# Shaping a nanobody against glutaredoxin 2

The target is glutaredoxin 2 from Actinomycetes, a member of a family of small thiol-disulfide exchange proteins. The site of interest comprises a helix, the loop after it and a neighbouring strand.

Target sequence: MKATLGITLIGRQGCHLCEEAQNILAGVIARFAAENPLIEYVIDDVDVDSDLELRDKYSDEVPVLLINGQQVAFLKFDADRIYSRLGDFAKN

Starting nanobody: QVQLVESGGGLVQAGGSLRLSCAASGATSILIVETWFRQAPGKEREFVAAVVRSGGTTTYLPSVKGRFTISRDNAKNTVYLQMSSLKPEDTAVYYCGGLSFVRGGGLYPYKYWGQGTQVTVSS

Structure prediction before any mutation:
């Protein structure tokens, strides 16, 4: 049975921090996925303004990163920390 | 459809340099990250370097950091891997690959691969 990592990036159009977060996340995932080829990845890029519940919960925190539904980063992303958290979730 | 073609490999003495090229063609706008891998005989493929297409963020395998540089020429749709201070353990077939979103919510990392280019570093 393959482990699956669900990765959700919640952001907003025109948001400079969100653009930076996308770039950091893409680089981290590229390396992590290459080093963990047996893991299955599901990645969503979600507009916080597309859903009232998302906006109520996350609008002041974007960009927000969820791994398997748990928030692991917001506002400013740290590549090394995110890489480490991907490893933590992959063990389960 | 995306096609990736590697070139620039060869035989080089330890301490030497090579520049690999990965030319992309077809529906290349679906690529988010362009990546170099390598595979030595009898070993699993190994991540080497990646460049994010938007913004240009780069990531490297620790053992090549400082010796290899990945870069992208947007006008030519080409990614380069500049390799210097080459060591015999860098000997491998080098592949470029692409990370893209798959419609339907799944990421299908590295569905697109080139044919590879051989790099041989002699001592």
């Amino acid at each position: 049975m393959k482990a699956t990592l669900g990765i959700t990036l919640i952001g907003r159009q025109g948001c400079h921090l969100c653009e930076e977060a996308q770039n950091i996340l893409a680089g981290v995932i590229a390396r992590f996925a290459a080093e963990n080829p047996l893991i299955e990845y599901v990645i969503d890029d979600v507009d916080v303004d597309s859903d009232l519940e998302l906006r109520d919960k996350y609008s002041d925190e974007v960009p927000v990163l969820l791994i398997n539904g748990q928030q692991v980063a917001f506002l400013k992303f740290d590549a090394d920390r995110i890489y480490s958290r991907l490893g933590d979730f992959a063990k389960n | 459809q995306v096609q990736l073609v590697e070139s620039g490999g060869g035989l080089v003495q330890a301490g030497g340099s090579l520049r690999l090229s990965c030319a992309a063609s077809g529906a290349t706008s679906i690529l988010i990250v362009e990546t170099w891998f390598r595979q030595a005989p009898g070993k699993e493929r190994e991540f080497v370097a990646a460049v994010v297409r938007s913004g240009g963020t780069t990531t490297y395998l620790p053992s090549v950091k400082g010796r290899f540089t990945i870069s992208r020429d947007n006008a030519k749709n080409t990614v380069y891997l500049q390799m210097s201070s080459l060591k015999p353990e860098d000997t491998a077939v080098y592949y470029c690959g692409g990370l893209s979103f798959v419609r339907g919510g799944g990421l299908y990392p590295y569905k697109y691969w080139g044919q590879g280019t051989q790099v041989t570093v002699s001592s």

Every structure and outcome here comes from computation, not from measurement. Residues are numbered sequentially along each chain, without an antibody numbering scheme. Each round changes the current lead, initially the starting nanobody, which the model cannot place reliably on the target.

## CDR3 and the target's strand

Q: In which direction does R103K, in CDR3, push predicted binding?

A: Nowhere; it stays about level. The lysine forms a salt bridge with target D45, but that brings no clear advantage, and the change is not kept.

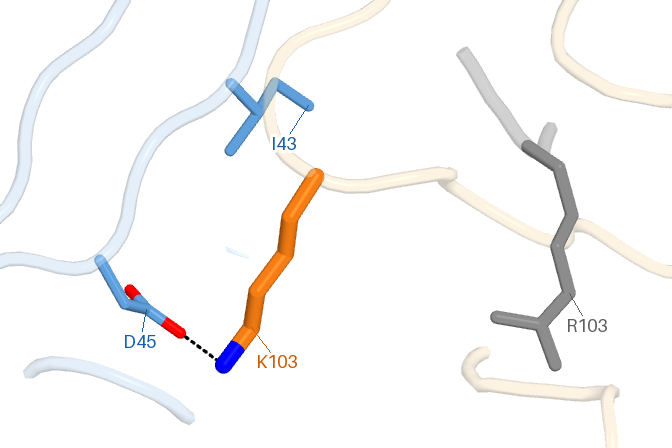
R103K near target I43 and D45, with the old side chain gray, the new one orange and target residues blue. These views use one predicted model apiece and draw its polar contacts as dashes; the text counts only contacts that most of the models share.

Q: What is the net effect of T35F, T57N and G105N, one in each CDR?

A: A predicted loss. Neither design settles into a trustworthy pose, so contacts cannot explain it.

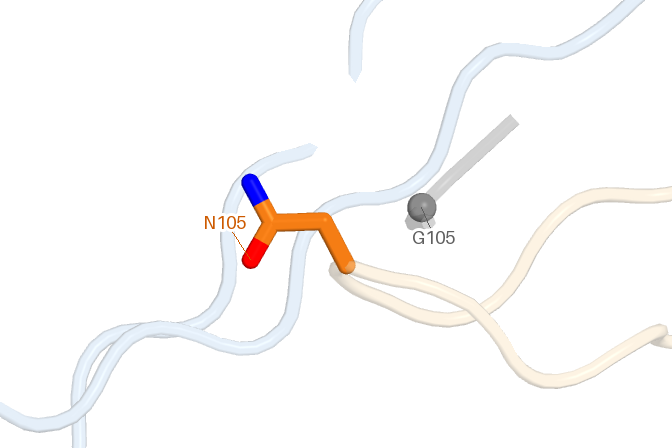
G105N, with no target residue close enough to draw.

Q: Could R103K, L107S and Y108K together boost affinity?

A: Yes, binding is predicted to improve, and this becomes the current lead. A defined pose appears: K103 forms a salt bridge with target D44, S107 makes a backbone-to-backbone hydrogen bond with target Y41, and K108 rests against target L38 and E40. Since R103K alone did little, one or both of its companions probably matter.

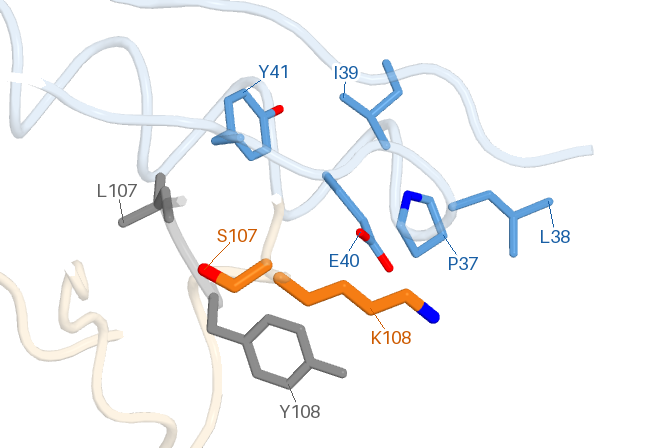
L107S and Y108K beside target residues P37 to Y41.

## Across the helix and strand

Q: Which way do V52N, L99V and K103Y move modelled binding?

A: Sharply downward, and the pose becomes uncertain. In the lead, CDR2's V52 lies against target N23 and A26, CDR3's L99 covers target I29 and A30, and K103 pairs with target D44. Added polarity, a shorter side chain or the lost charge could each contribute.

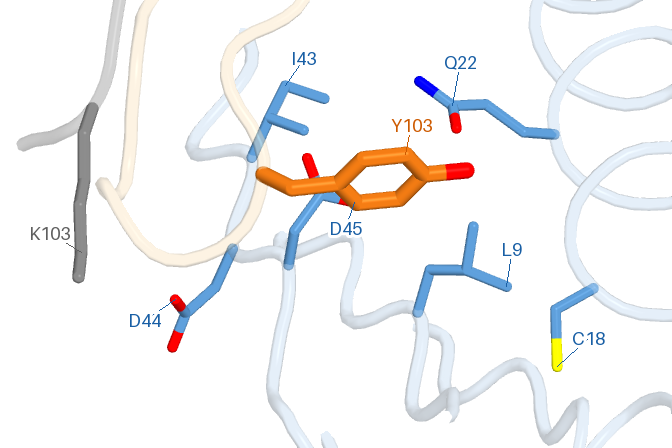
K103Y near target Q22, I43, D44 and D45.

Q: What does S107I do to the prediction?

A: It causes a large loss, with no reliable pose. Serine bonds to target Y41 through its backbone, and a bulky, branched side chain may hinder that close approach.

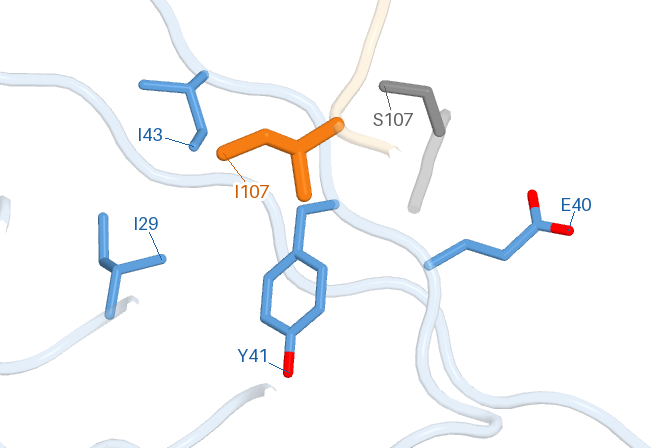
S107I near target E40, Y41 and I43.

Q: Could A50D and S107G strengthen binding?

A: No, predicted binding falls steeply and the placement is unclear. CDR2's A50 only grazes target A30, a nonpolar spot that may suit a charge poorly. Glycine could also loosen the backbone that meets target Y41, but the effects cannot be separated.

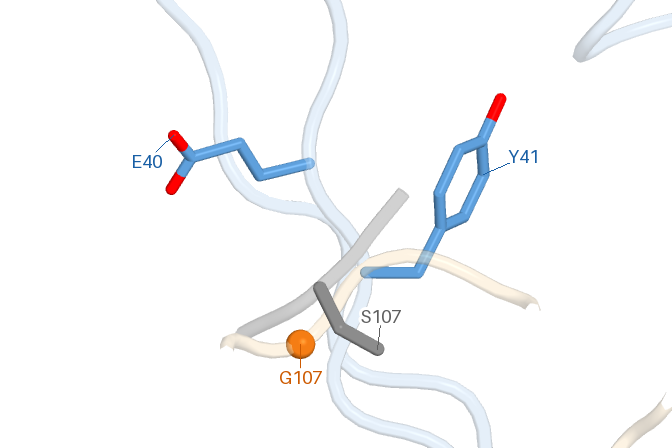
S107G beside target E40 and Y41.

Q: Where does V52T send binding?

A: Far downward in the model, which no longer finds a convincing pose. Threonine is nearly valine's shape, with a hydroxyl replacing a methyl, so the contact with target N23 and A26 seems to need a nonpolar side chain.

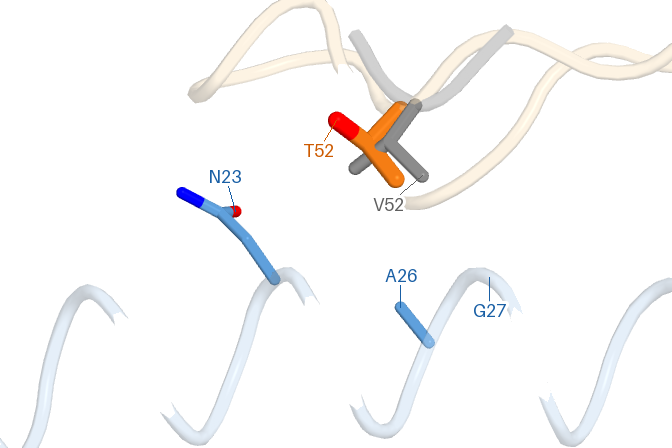
V52T near target N23, A26 and G27.

Q: What is the net effect of G106L and Y110N in CDR3?

A: A predicted loss, with an unresolved pose. G106 skims target T4 and E40 to V42, where leucine may crowd. Y110 covers target A30, A33 and A34 and hydrogen-bonds to the A30 backbone, a dual role that asparagine is probably too short to fill.

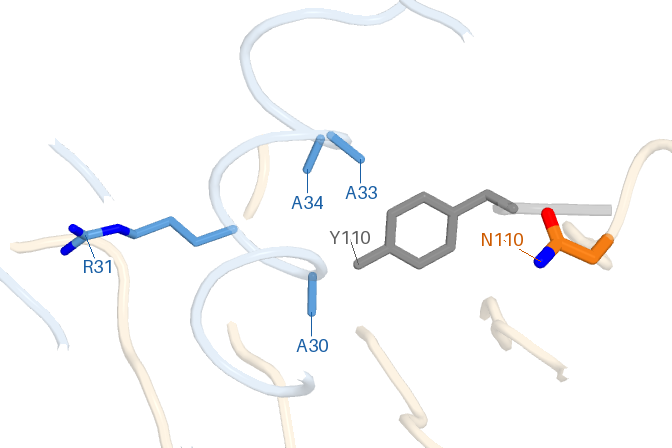
Y110N near target A30, R31, A33 and A34.

## The middle of CDR3

Q: Could G105R raise affinity?

A: Yes, the predicted gain is large, and this becomes the current lead. Like glycine, arginine only brushes target Y41 and V42, while in CDR2 the S54 backbone gains a hydrogen bond to target N23. The local contacts do not explain so large an effect.

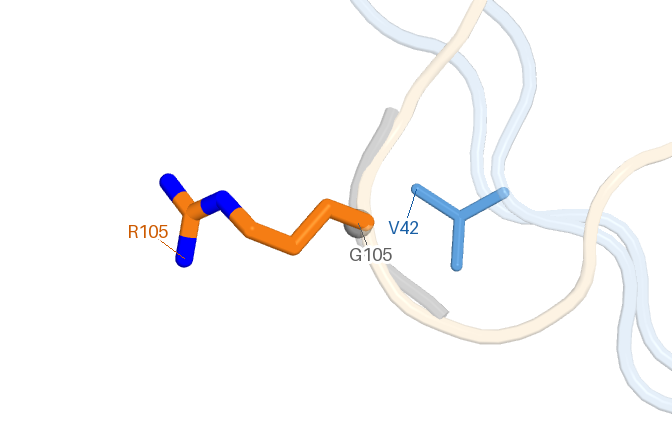
G105R beside target V42.

Q: In which direction do S100T and V102P push binding?

A: Upward in the prediction, and both join the current lead. Position 100 makes no lasting contact either way. V102 had none, but proline nestles against target Y41 and I43 and forms a backbone hydrogen bond with I43. Its ring may hold the loop in a suitable shape, though it is not tested alone.

Elsewhere, binder L99 and F101 gain contact with target I29 and A26, respectively. The backbone bond to target N23 passes from S54 to G55, and binder T59 leaves target R31.

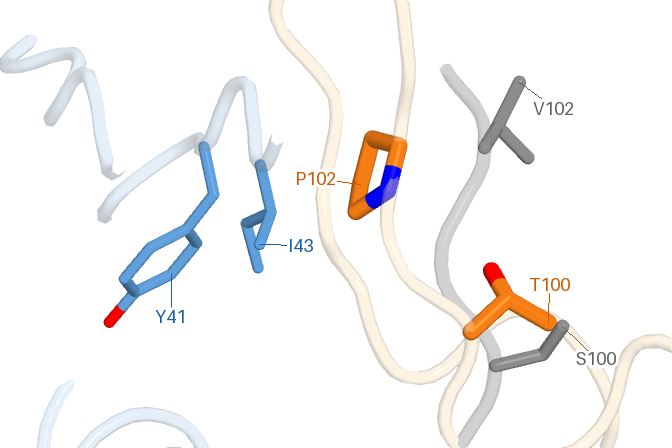
V102P and S100T, with target Y41 and I43.

Q: What is the net result of K103L, G106K and K108W?

A: A loss in predicted binding, despite new contacts. K106 reaches target T4, E40 and V42, and W108 trades target L38 for A33, P37 and Y41. However, leucine gives up the hydrogen bond that K103 now makes to the target's I43 backbone. V52 and G55 also lose target N23, and P102 loses Y41, so the additions may come at the expense of the existing fit.

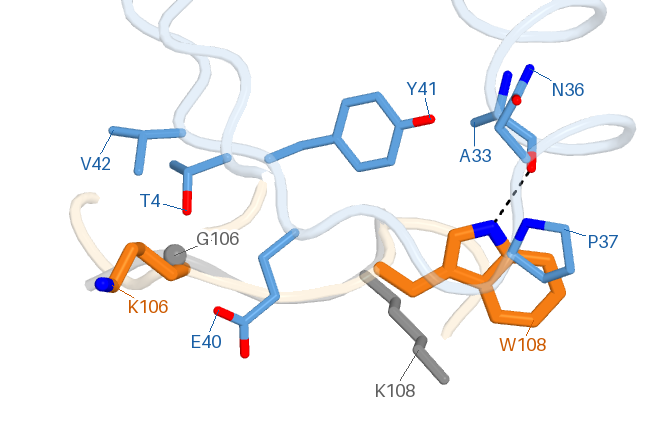
K108W and G106K near target T4, A33, P37 and E40 to V42.

Q: Could V33A and S107L improve binding?

A: No, the model predicts a large drop. CDR1's V33 sits against target A26 and A30, whereas alanine scarcely reaches A30. L107 keeps the backbone bond to target Y41, but V52 and G55 lose target N23, and L99 loses I29. Weaker packing along the helix is a plausible cause, though either change could be responsible.

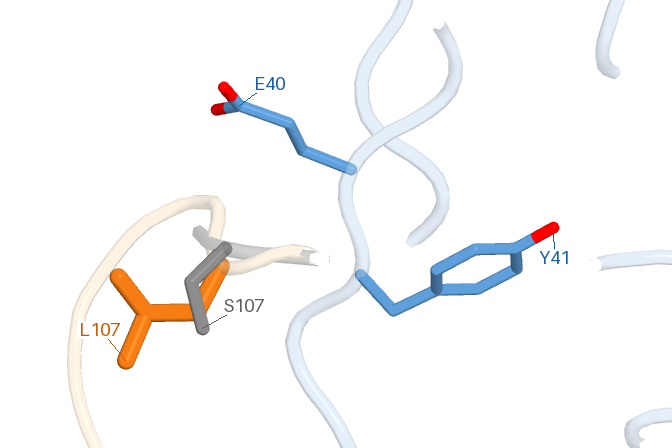
S107L beside target E40 and Y41.

## CDR3 between the helix end and the strand

Q: Which way does Y110F move binding?

A: Steeply downward in the prediction, leaving no dependable pose. The ring remains and only the hydroxyl goes, which suggests that tyrosine's hydrogen bond to the target's A30 backbone is important.

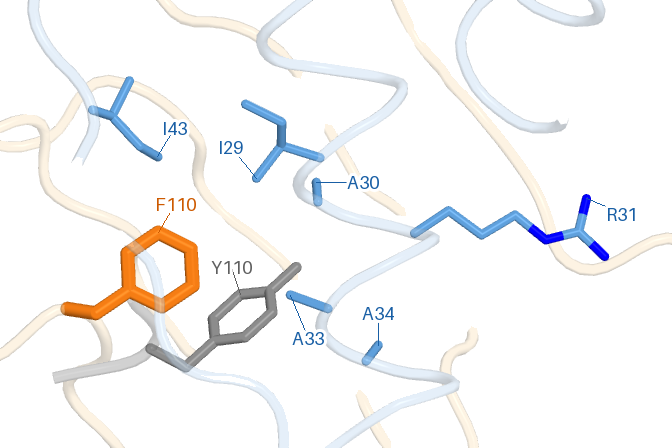
Y110F near target I29 to R31, A33 and A34.

Q: What is the net effect of T57S, R105M and Y110I?

A: A large predicted loss, with the pose in doubt. T57 lightly touches target N23, and R105 grazes target Y41 and V42. Isoleucine cannot make Y110's hydrogen bond, which fits the previous round, but removing the helpful arginine may also count.

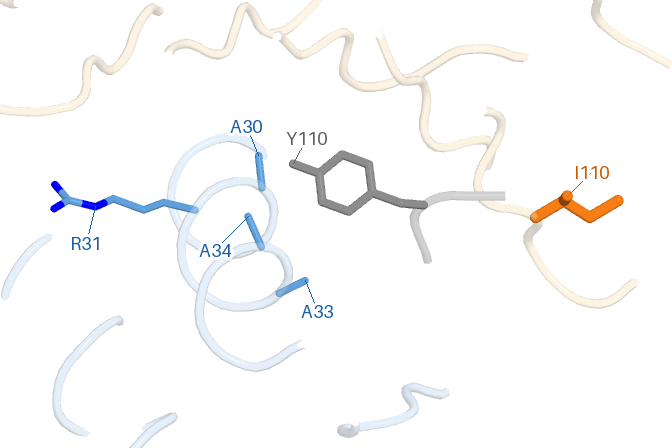
Y110I near target A30, R31, A33 and A34.

Q: Could F101L, P102R and R105Q boost affinity?

A: No, computed binding is much weaker. L101 keeps target I43 but swaps A26 for I29, and Q105 is as peripheral as arginine was. R102 loses proline's snug fit against target Y41 and I43, along with its backbone bond. The K103 bond to target I43 and the G55 bond to N23 also vanish, suggesting that the loop's shape matters beyond these positions.

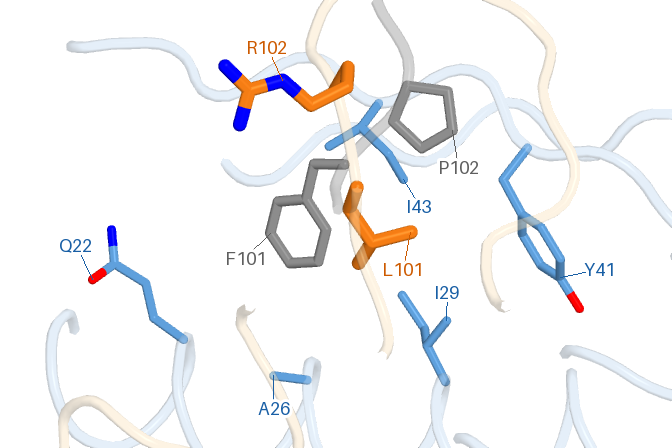
F101L and P102R near target A26, I29, Y41 and I43.

Q: In which direction do G106Q, S107T and P109R push binding?

A: Far downward in the model, with no credible pose. The changes add bulk at G106 and S107, both close to the target's strand, and remove a proline that lies against target A33 and Y41. Crowding or lost rigidity could be responsible.

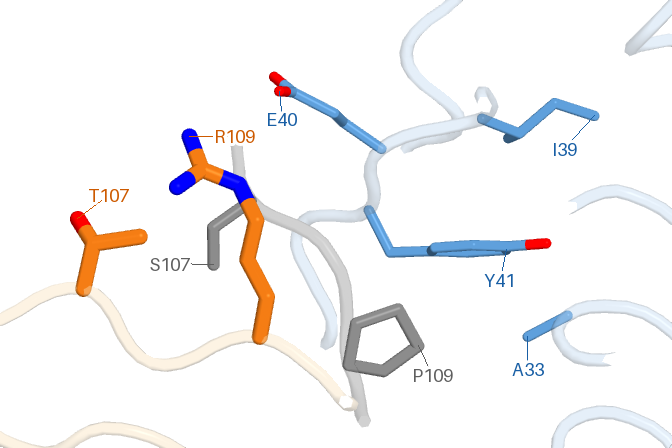
P109R and S107T near target A33 and I39 to Y41.

## The whole interface

The best design is the lead from round 10, carrying S100T, V102P, R103K, G105R, L107S and Y108K. It has a confidently modelled interface and far better predicted binding than the start.

Final nanobody: QVQLVESGGGLVQAGGSLRLSCAASGATSILIVETWFRQAPGKEREFVAAVVRSGGTTTYLPSVKGRFTISRDNAKNTVYLQMSSLKPEDTAVYYCGGLTFPKGRGSKPYKYWGQGTQVTVSS

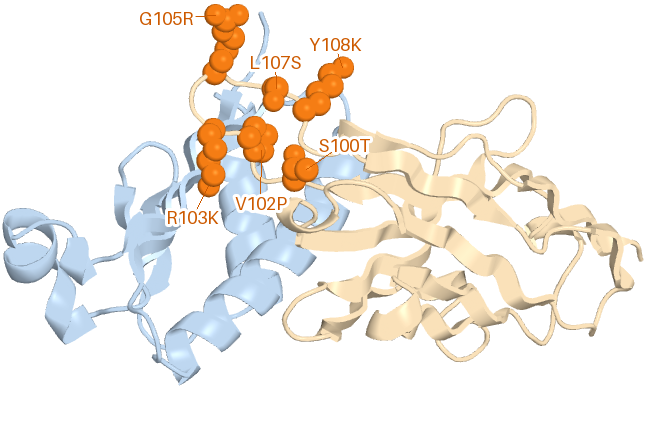
The final complex, with the target pale blue, the binder pale orange and side chains that differ from the start as orange spheres.

Along the target's alanine-rich helix, the predictions favor nonpolar cover from binder V33, V52, L99 and F101, supported by framework F37 and F47. Binder S54 and G55 supply hydrogen bonds to target N23. Position 110 calls for tyrosine, with both its ring and its hydroxyl.

Along the strand, they favor backbone hydrogen bonds from binder P102 to target I43 and from S107 to Y41, with K103 also bonding to I43 and P109 tucked between target A33 and Y41. Arginine is preferred to glycine at 105, for reasons that remain unclear.

The clearest things to avoid are a polar residue at binder position 52, a bulky branched one at 107 and loss of the hydroxyl at 110. Enlarging G106 or replacing either CDR3 proline also looks unfavorable, though those changes are only tested in combination.